The target is a putative YoeB mRNA interferase from Longimicrobium. The binding site is a largely hydrophobic helical surface and the strand beside it, with charged residues along the rim. The binder is a nanobody, and numbering runs sequentially along each chain. Every structure and effect on binding described here comes from computation rather than experiment.

Target sequence: MEKKPGRTRSGEDAAESPVIDRALIEKRFRMDLLFWISTEPRTALRILKLVEEVIRTPFHGQGKPEALRHDQRGVWARRITEEHRLTYYFVSRQICFAAARYHYR

Starting nanobody: QVQLQESGGGLVQPGGSLRLSCAASGLTFSDYLMSWYRQAPGKERELVATTFVGSGFTQYADSVKGRFTISRDNAKNTVSLQMNSLKPEDTAVYYCNLFLLRDDRLTHYWGQGTQVTVSS

Modelled complex:
């Protein structure tokens, strides 16, 4: 059985070695991020930095990582600002970002 | 498969200019942003400039405002960083970064880096 080296089109792992981070997102997260991009780009940049950090170290880091309780059990939050939170949870072995605006819903 | 390739680095004297380019291949047109980061020896990687390709917004680190300009060429999926009035403090490896935002997922891609050295 021959190995299929036809995939040597620079797409091999070494060529794409900088691909570090993948995550799922809910529609709400996408809408929230686009809202911040259009209205307060500095907040959008903070969210993107937090997203990168969450993917790398989900339970530690900036924004006072916090596990939510009660009917939001299994969801984690990071502080974007006093009024806004980045929320995420795990599905299988992936992080899913749920929201990036307002406080716990 | 998305790949990023930086170019344009080099040696330059203080006060000089360089233009970096980042070409993205394998990218289908969708909502994404491209950023330039830099990392000096012994320091943390820091954000330099970002452009939100779908919306046209740009943002800069305070340390480079007024000296650096990020621009894009959508036809070639290329983002450039024009660096003017360079200082020794700008010496670093500069990395292109792509944040791809799809309907149900996001992916973060990094380039290999290009060296910029500003020395008198």

Mutations always refer to the binder, and the starting design is the first running best.

## Mutant 1: positions 52, 57 and 106

Phe52Met and Phe57His replace CDR2 rings resting on target Ile37, while Leu106Tyr replaces a CDR3 leucine nestled among target Ala23, Ile25, Phe29, Val51 and Phe97. The trio appears to leave predicted affinity much lower. Tyr106 reaches target Ile55 but loses Ile25 and Phe29, suggesting a poor fit, and both CDR2 positions lose their hold on Ile37.

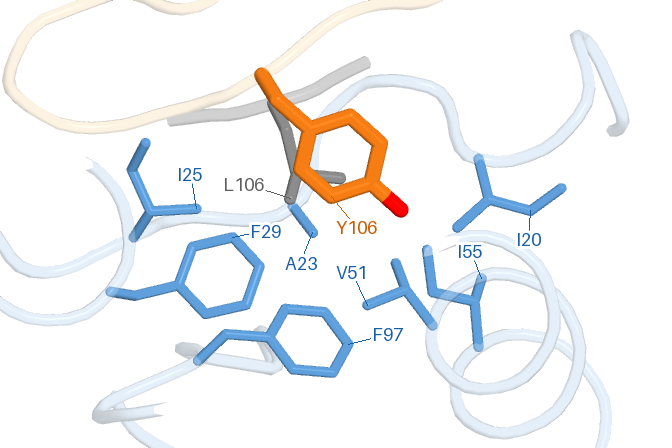
Leu106Tyr near target Ile25, Phe29 and Val51, with the old side chain gray, the new one orange and target residues blue. Dashes in these pictures mark polar contacts in a single prediction; only those that persist from model to model count as bonds in the text.

## Mutant 2: positions 57 and 105

Phe57Asp alters a contact with target Ile37 and Pro41, and Arg105Ile one with target Leu24. Set against the running best, this variant is a weaker predicted binder. Both new residues only graze the target, and aspartate probably suits the nonpolar patch poorly.

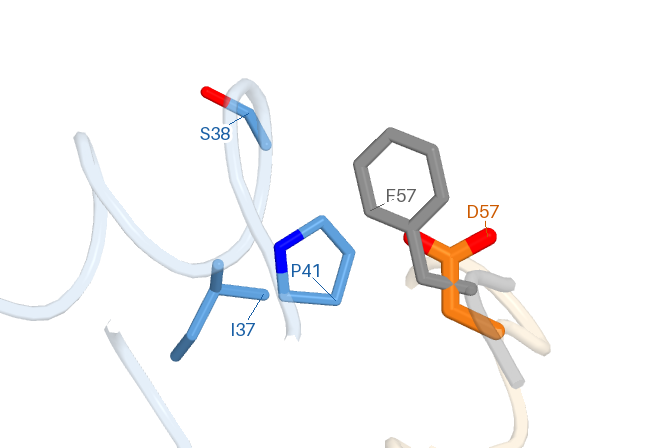
Phe57Asp near target Ile37 and Pro41.

## Mutant 3: positions 103 and 109

Asp103Tyr removes a salt bridge to target Arg30, and Tyr109Pro replaces a ring skimming target Val19. The computed effect on binding is roughly neutral, so the mutations are not kept. The binder shifts, Pro109 meets target Ile20, and CDR2 gains contacts that may offset the lost bridge.

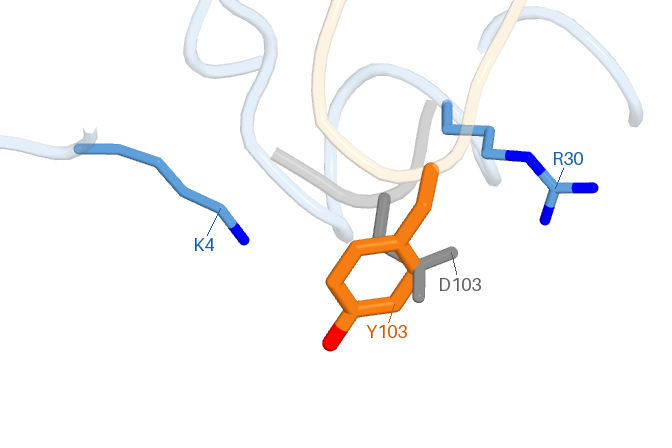
Asp103Tyr near target Arg30.

## Mutant 4: positions 105 and 108

Arg105Val changes the residue lying on target Leu24. His108Phe changes one that touches target Glu52 and hydrogen-bonds, backbone to backbone, with target Asp21. Predicted affinity turns out much higher, and this becomes the running best. Val105 lies against target Arg22, while Phe108 keeps the backbone bond and adds packing against target Asp21, Val51 and Ile55. Burying the more hydrophobic ring plausibly helps, though the two mutations cannot be separated.

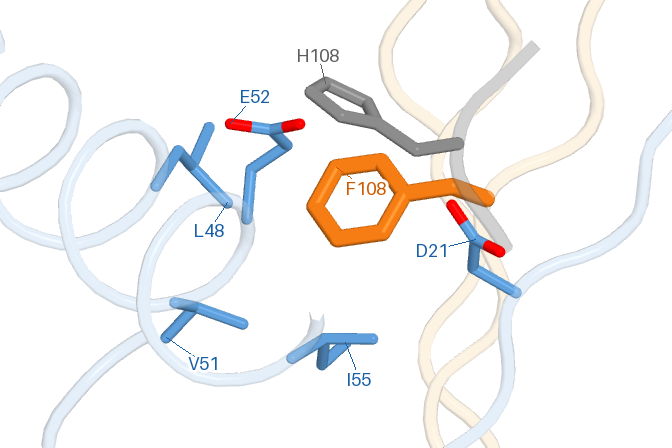
His108Phe near target Val51, Glu52 and Ile55.

## Mutant 5: positions 99 and 107

Phe99Ser removes a ring from target Leu33 and Leu48, and Thr107Arg replaces a residue brushing target Ile20, Asp21 and Arg22. The pair is expected to make binding far inferior to that of the running best. Ser99 makes no lasting contact and Arg107 approaches target Arg22, so lost packing and charge repulsion may both contribute.

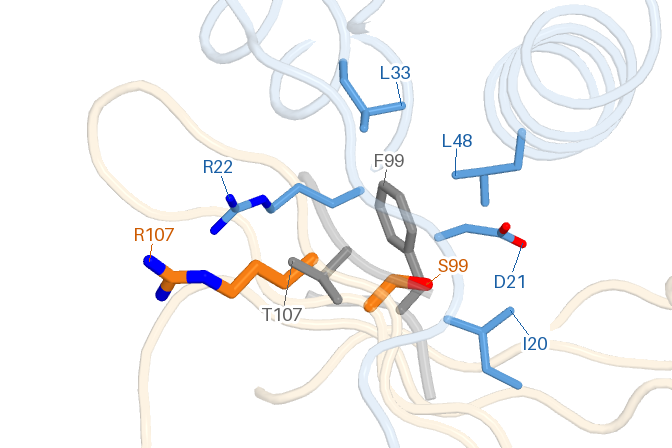
Thr107Arg and Phe99Ser near target Arg22, Leu33 and Leu48.

## Mutant 6: positions 33, 104 and 106

Leu33Met changes a CDR1 contact with target Leu48, Asp104Arg a residue backbone-bonded to target Ile25, and Leu106Tyr the leucine reaching target Phe29. Relative to the running best, the modelled interaction is much weaker. Met33 and Arg104 preserve their contacts, but Tyr106 again trades target Phe29 for Ile55, making it a plausible culprit.

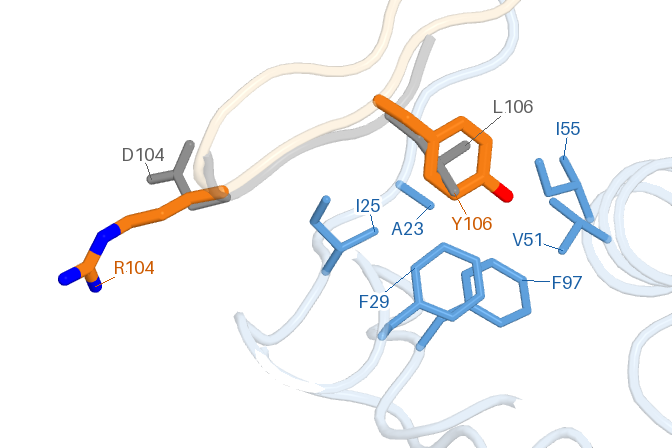
Leu106Tyr and Asp104Arg near target Ile25, Phe29 and Ile55.

## Mutant 7: positions 101, 105 and 106

Leu101Phe alters packing on target Ile25, Arg30, Leu33 and Leu34. It comes with Val105Gly, at a contact with target Arg22, and Leu106Tyr, in the hydrophobic pocket. These appear to leave predicted affinity lower. Phe101 loses target Ile25, Gly105 and Tyr106 make only glancing contact, and the backbone bonds at binder positions 104 and 106 vanish, suggesting a loosened loop.

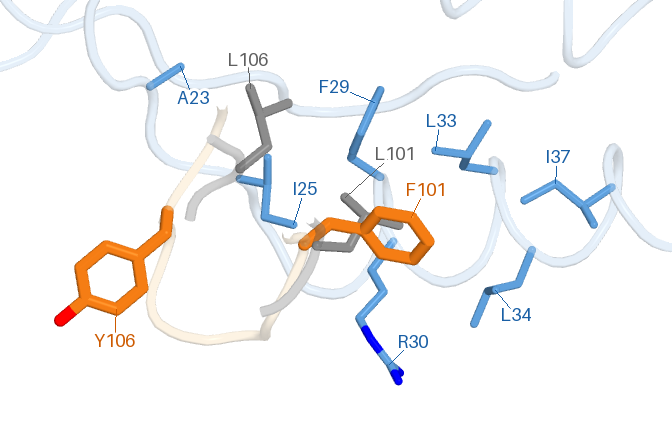
Leu106Tyr and Leu101Phe near target Ala23, Ile25 and Leu33.

## Mutant 8: positions 102 and 109

Arg102Gln changes a residue with a backbone hydrogen bond to target Arg30, and Tyr109Leu one resting on target Ile20. This variant is predicted to bind about as well as the running best, which stays in place. Both contacts survive, probably because neither demands the original side chain.

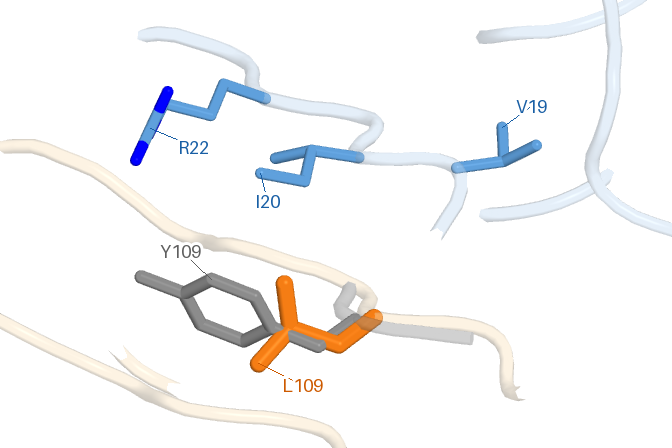
Tyr109Leu near target Ile20.

## Mutant 9: positions 57 and 106

Phe57Glu and Leu106Asp put acids where the binder touches target Pro41 and the pocket around target Phe29, respectively. The computed effect on binding is negative. Glu57 still touches Pro41, but Asp106 abandons the pocket for a salt bridge with target Arg22, and the backbone bonds at binder positions 104, 106 and 108 disappear. The bridge seems poor compensation.

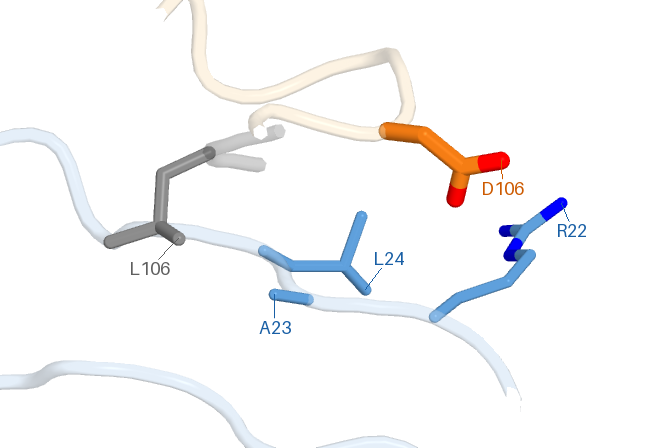
Leu106Asp near target Arg22, with the old binder laid onto the new pose.

## Mutant 10: positions 52, 105 and 108

Phe52Glu, Val105Arg and Phe108Asp put charges at contacts with target Ile37, Arg22 and the Val51–Ile55 patch, respectively. Predicted affinity turns out much lower. No reliable binding mode emerges, so explanation is speculative, but Asp108 would sit uncomfortably near target Asp21 and Glu52.

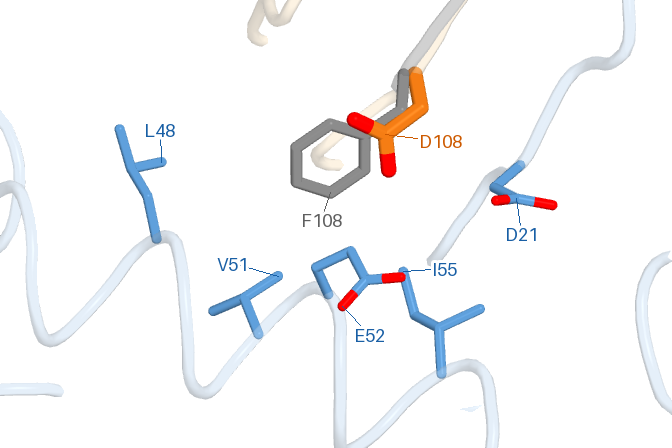
Phe108Asp near target Asp21 and Glu52, with the variant laid onto the earlier design's pose.

## Mutant 11: positions 57, 99 and 101

Phe57Tyr and Phe99Tyr add hydroxyls to rings on target Pro41 and on target Leu33 and Leu48, respectively. Leu101Gly removes a side chain spanning target Ile25, Arg30, Leu33 and Leu34. The expected binding is far inferior to that of the running best. Tyr57 keeps its contact, but Tyr99 loses target Leu33, Gly101 disengages and binder Leu106 loses much of its packing. These hydrophobic residues may support one another.

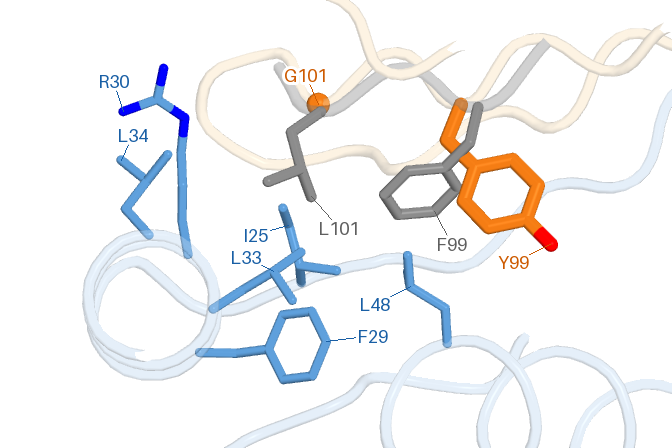
Leu101Gly and Phe99Tyr near target Leu33, Leu34 and Leu48.

## Mutant 12: positions 59, 106 and 108

Gln59Pro changes a residue skimming target Pro41, Arg42 and Leu45. Leu106Trp enlarges the pocket residue, and Phe108Arg replaces the ring on target Val51 and Ile55. Relative to the running best, the modelled interaction is much weaker. Pro59 meets target Leu45, Trp106 packs against target Val51 alone, and Arg108 gives up its nonpolar partners while forming a salt bridge with target Glu52. Lost hydrophobic burial probably dominates.

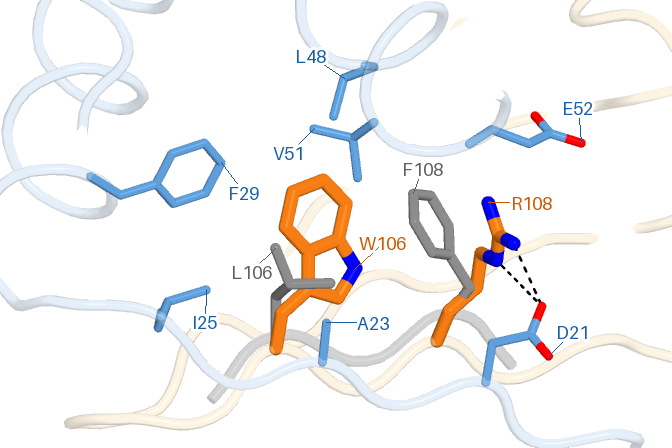
Leu106Trp and Phe108Arg near target Phe29, Val51 and Glu52.

## Mutant 13: positions 52, 104 and 105

Phe52Asp replaces a ring on target Ile37, Asp104Gly a residue backbone-bonded to target Ile25, and Val105Gln a contact with target Arg22. Together they appear to leave predicted affinity higher, giving a new running best. Gly104 and Gln105 retain their contacts, and binder Phe57 settles onto Ile37 as Asp52 withdraws. These changes do not clearly explain the gain.

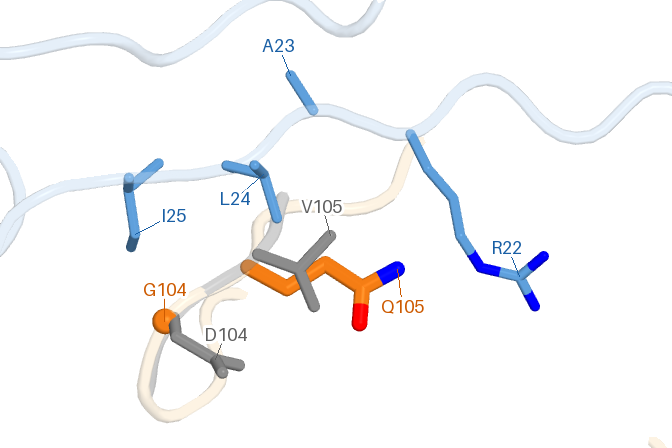
Val105Gln and Asp104Gly near target Arg22 and Ile25.

## Mutant 14: positions 50, 99 and 104

Thr50Tyr enlarges a residue on target Leu45, Phe99Asp charges one on target Leu33 and Leu48, and Gly104Ser alters the backbone partner of target Ile25. Set against the running best, this variant is a much weaker predicted binder. Its placement is too uncertain to read contacts, though a carboxylate facing two leucines is a likely liability.

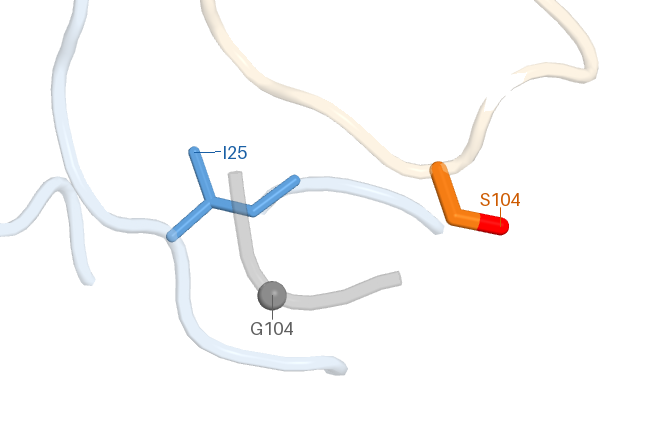
Gly104Ser near target Ile25, with the variant laid onto the earlier design's pose.

## Mutant 15: positions 57 and 109

Phe57Leu replaces the ring on target Ile37 and Pro41, and Tyr109Lys the ring on target Ile20. The computed effect on binding is strongly negative. Lys109 still touches Ile20, while Leu57 loses Ile37. That loss may matter, but the contacts hardly explain so large a drop.

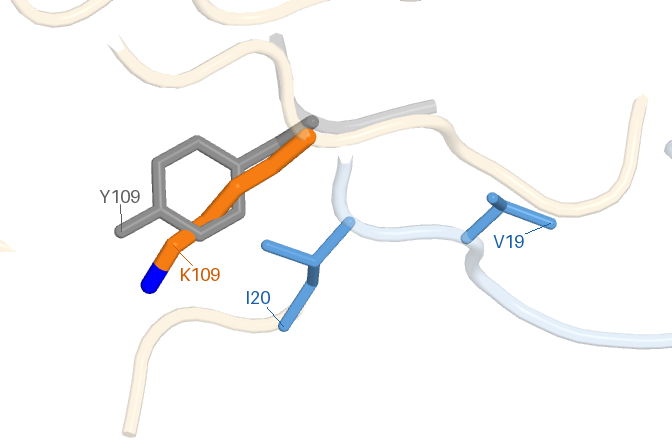
Tyr109Lys near target Val19 and Ile20.

## Mutant 16: positions 55 and 101

Ser55Gly changes a CDR2 residue with no persistent contact, and Leu101Met one now resting on target Leu33 and Leu34. Predicted affinity turns out higher, and this becomes the running best. Met101 also reaches target Ile25, Phe29 and Arg30, and binder Phe57 gains target Ala44 and Leu48. Flexible methionine may fill its space better, while glycine may let CDR2 adjust.

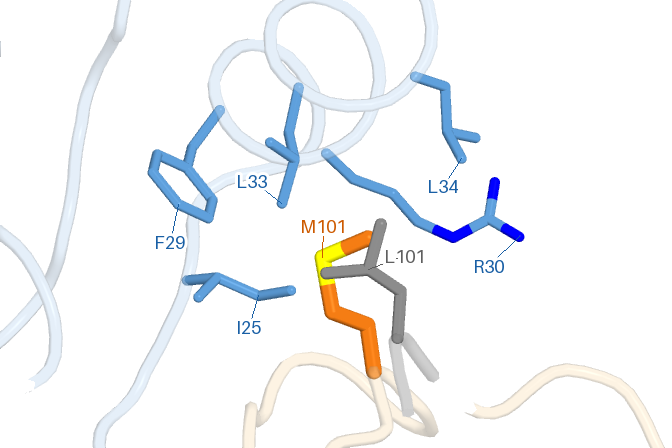
Leu101Met near target Ile25, Phe29, Arg30, Leu33 and Leu34.

## Mutant 17: positions 59 and 109

Gln59Ile alters a contact with target Pro41 and Leu45, and Tyr109Val one with target Ile20. The pair is expected to make binding inferior to that of the running best. Both retain their partners and Ile59 adds target Arg42, but binder Leu33 and Phe57 lose target Leu48, which may outweigh the addition.

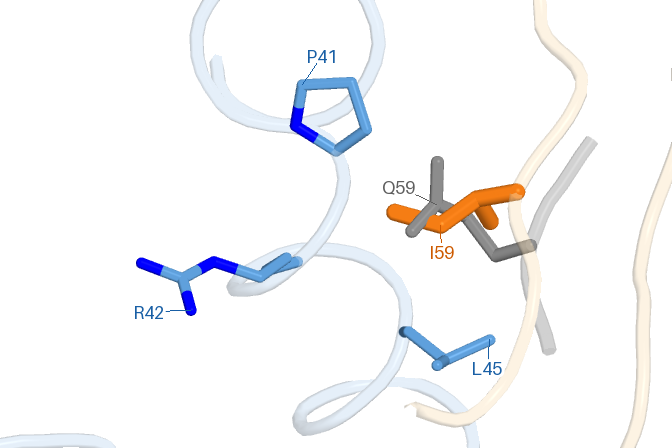
Gln59Ile near target Pro41, Arg42 and Leu45.

## What the target favors

The best design overall is mutant 16, carrying Phe52Asp, Ser55Gly, Leu101Met, Asp104Gly, Arg105Gln and His108Phe. Its interface is confidently modelled, and it is predicted to bind far better than the starting nanobody.

Final nanobody: QVQLQESGGGLVQPGGSLRLSCAASGLTFSDYLMSWYRQAPGKERELVATTDVGGGFTQYADSVKGRFTISRDNAKNTVSLQMNSLKPEDTAVYYCNLFLMRDGQLTFYWGQGTQVTVSS

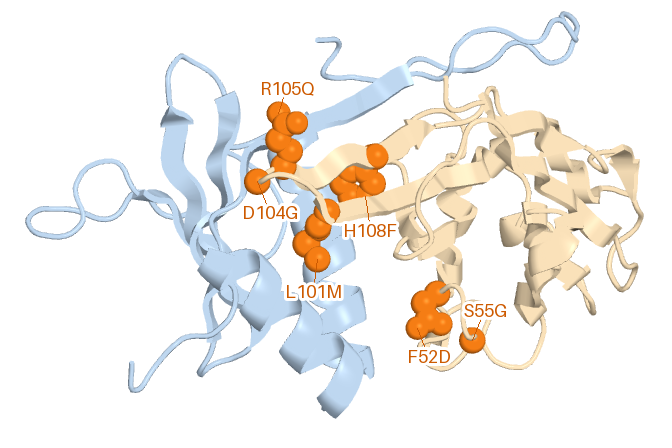
The final complex, with the target pale blue, the binder pale orange and side chains differing from the start as orange spheres.

Because mutations always came in groups, single-position preferences are inferences. The predictions favor a CDR3 that pairs its backbone with the target's strand, through binder positions 104, 106 and 108, while pressing hydrophobic side chains against the helices. They favor leucine at binder position 106 for the pocket around target Phe29, flexible methionine at 101 beside it, and phenylalanine at 108 over target Val51 and Ile55. Phenylalanine is also preferred at binder position 99, on target Leu33 and Leu48, and at 57, on target Ile37 and Pro41.

Binder positions 102 and 103 appear more forgiving, and glycine suits 104. The predictions disfavor large aromatics at binder position 106, stripping the side chain from 101, polar or charged residues at 57, 99 and 108, and a positive charge at 107 facing target Arg22. Above all, they discourage trading hydrophobic packing for a salt bridge at the rim.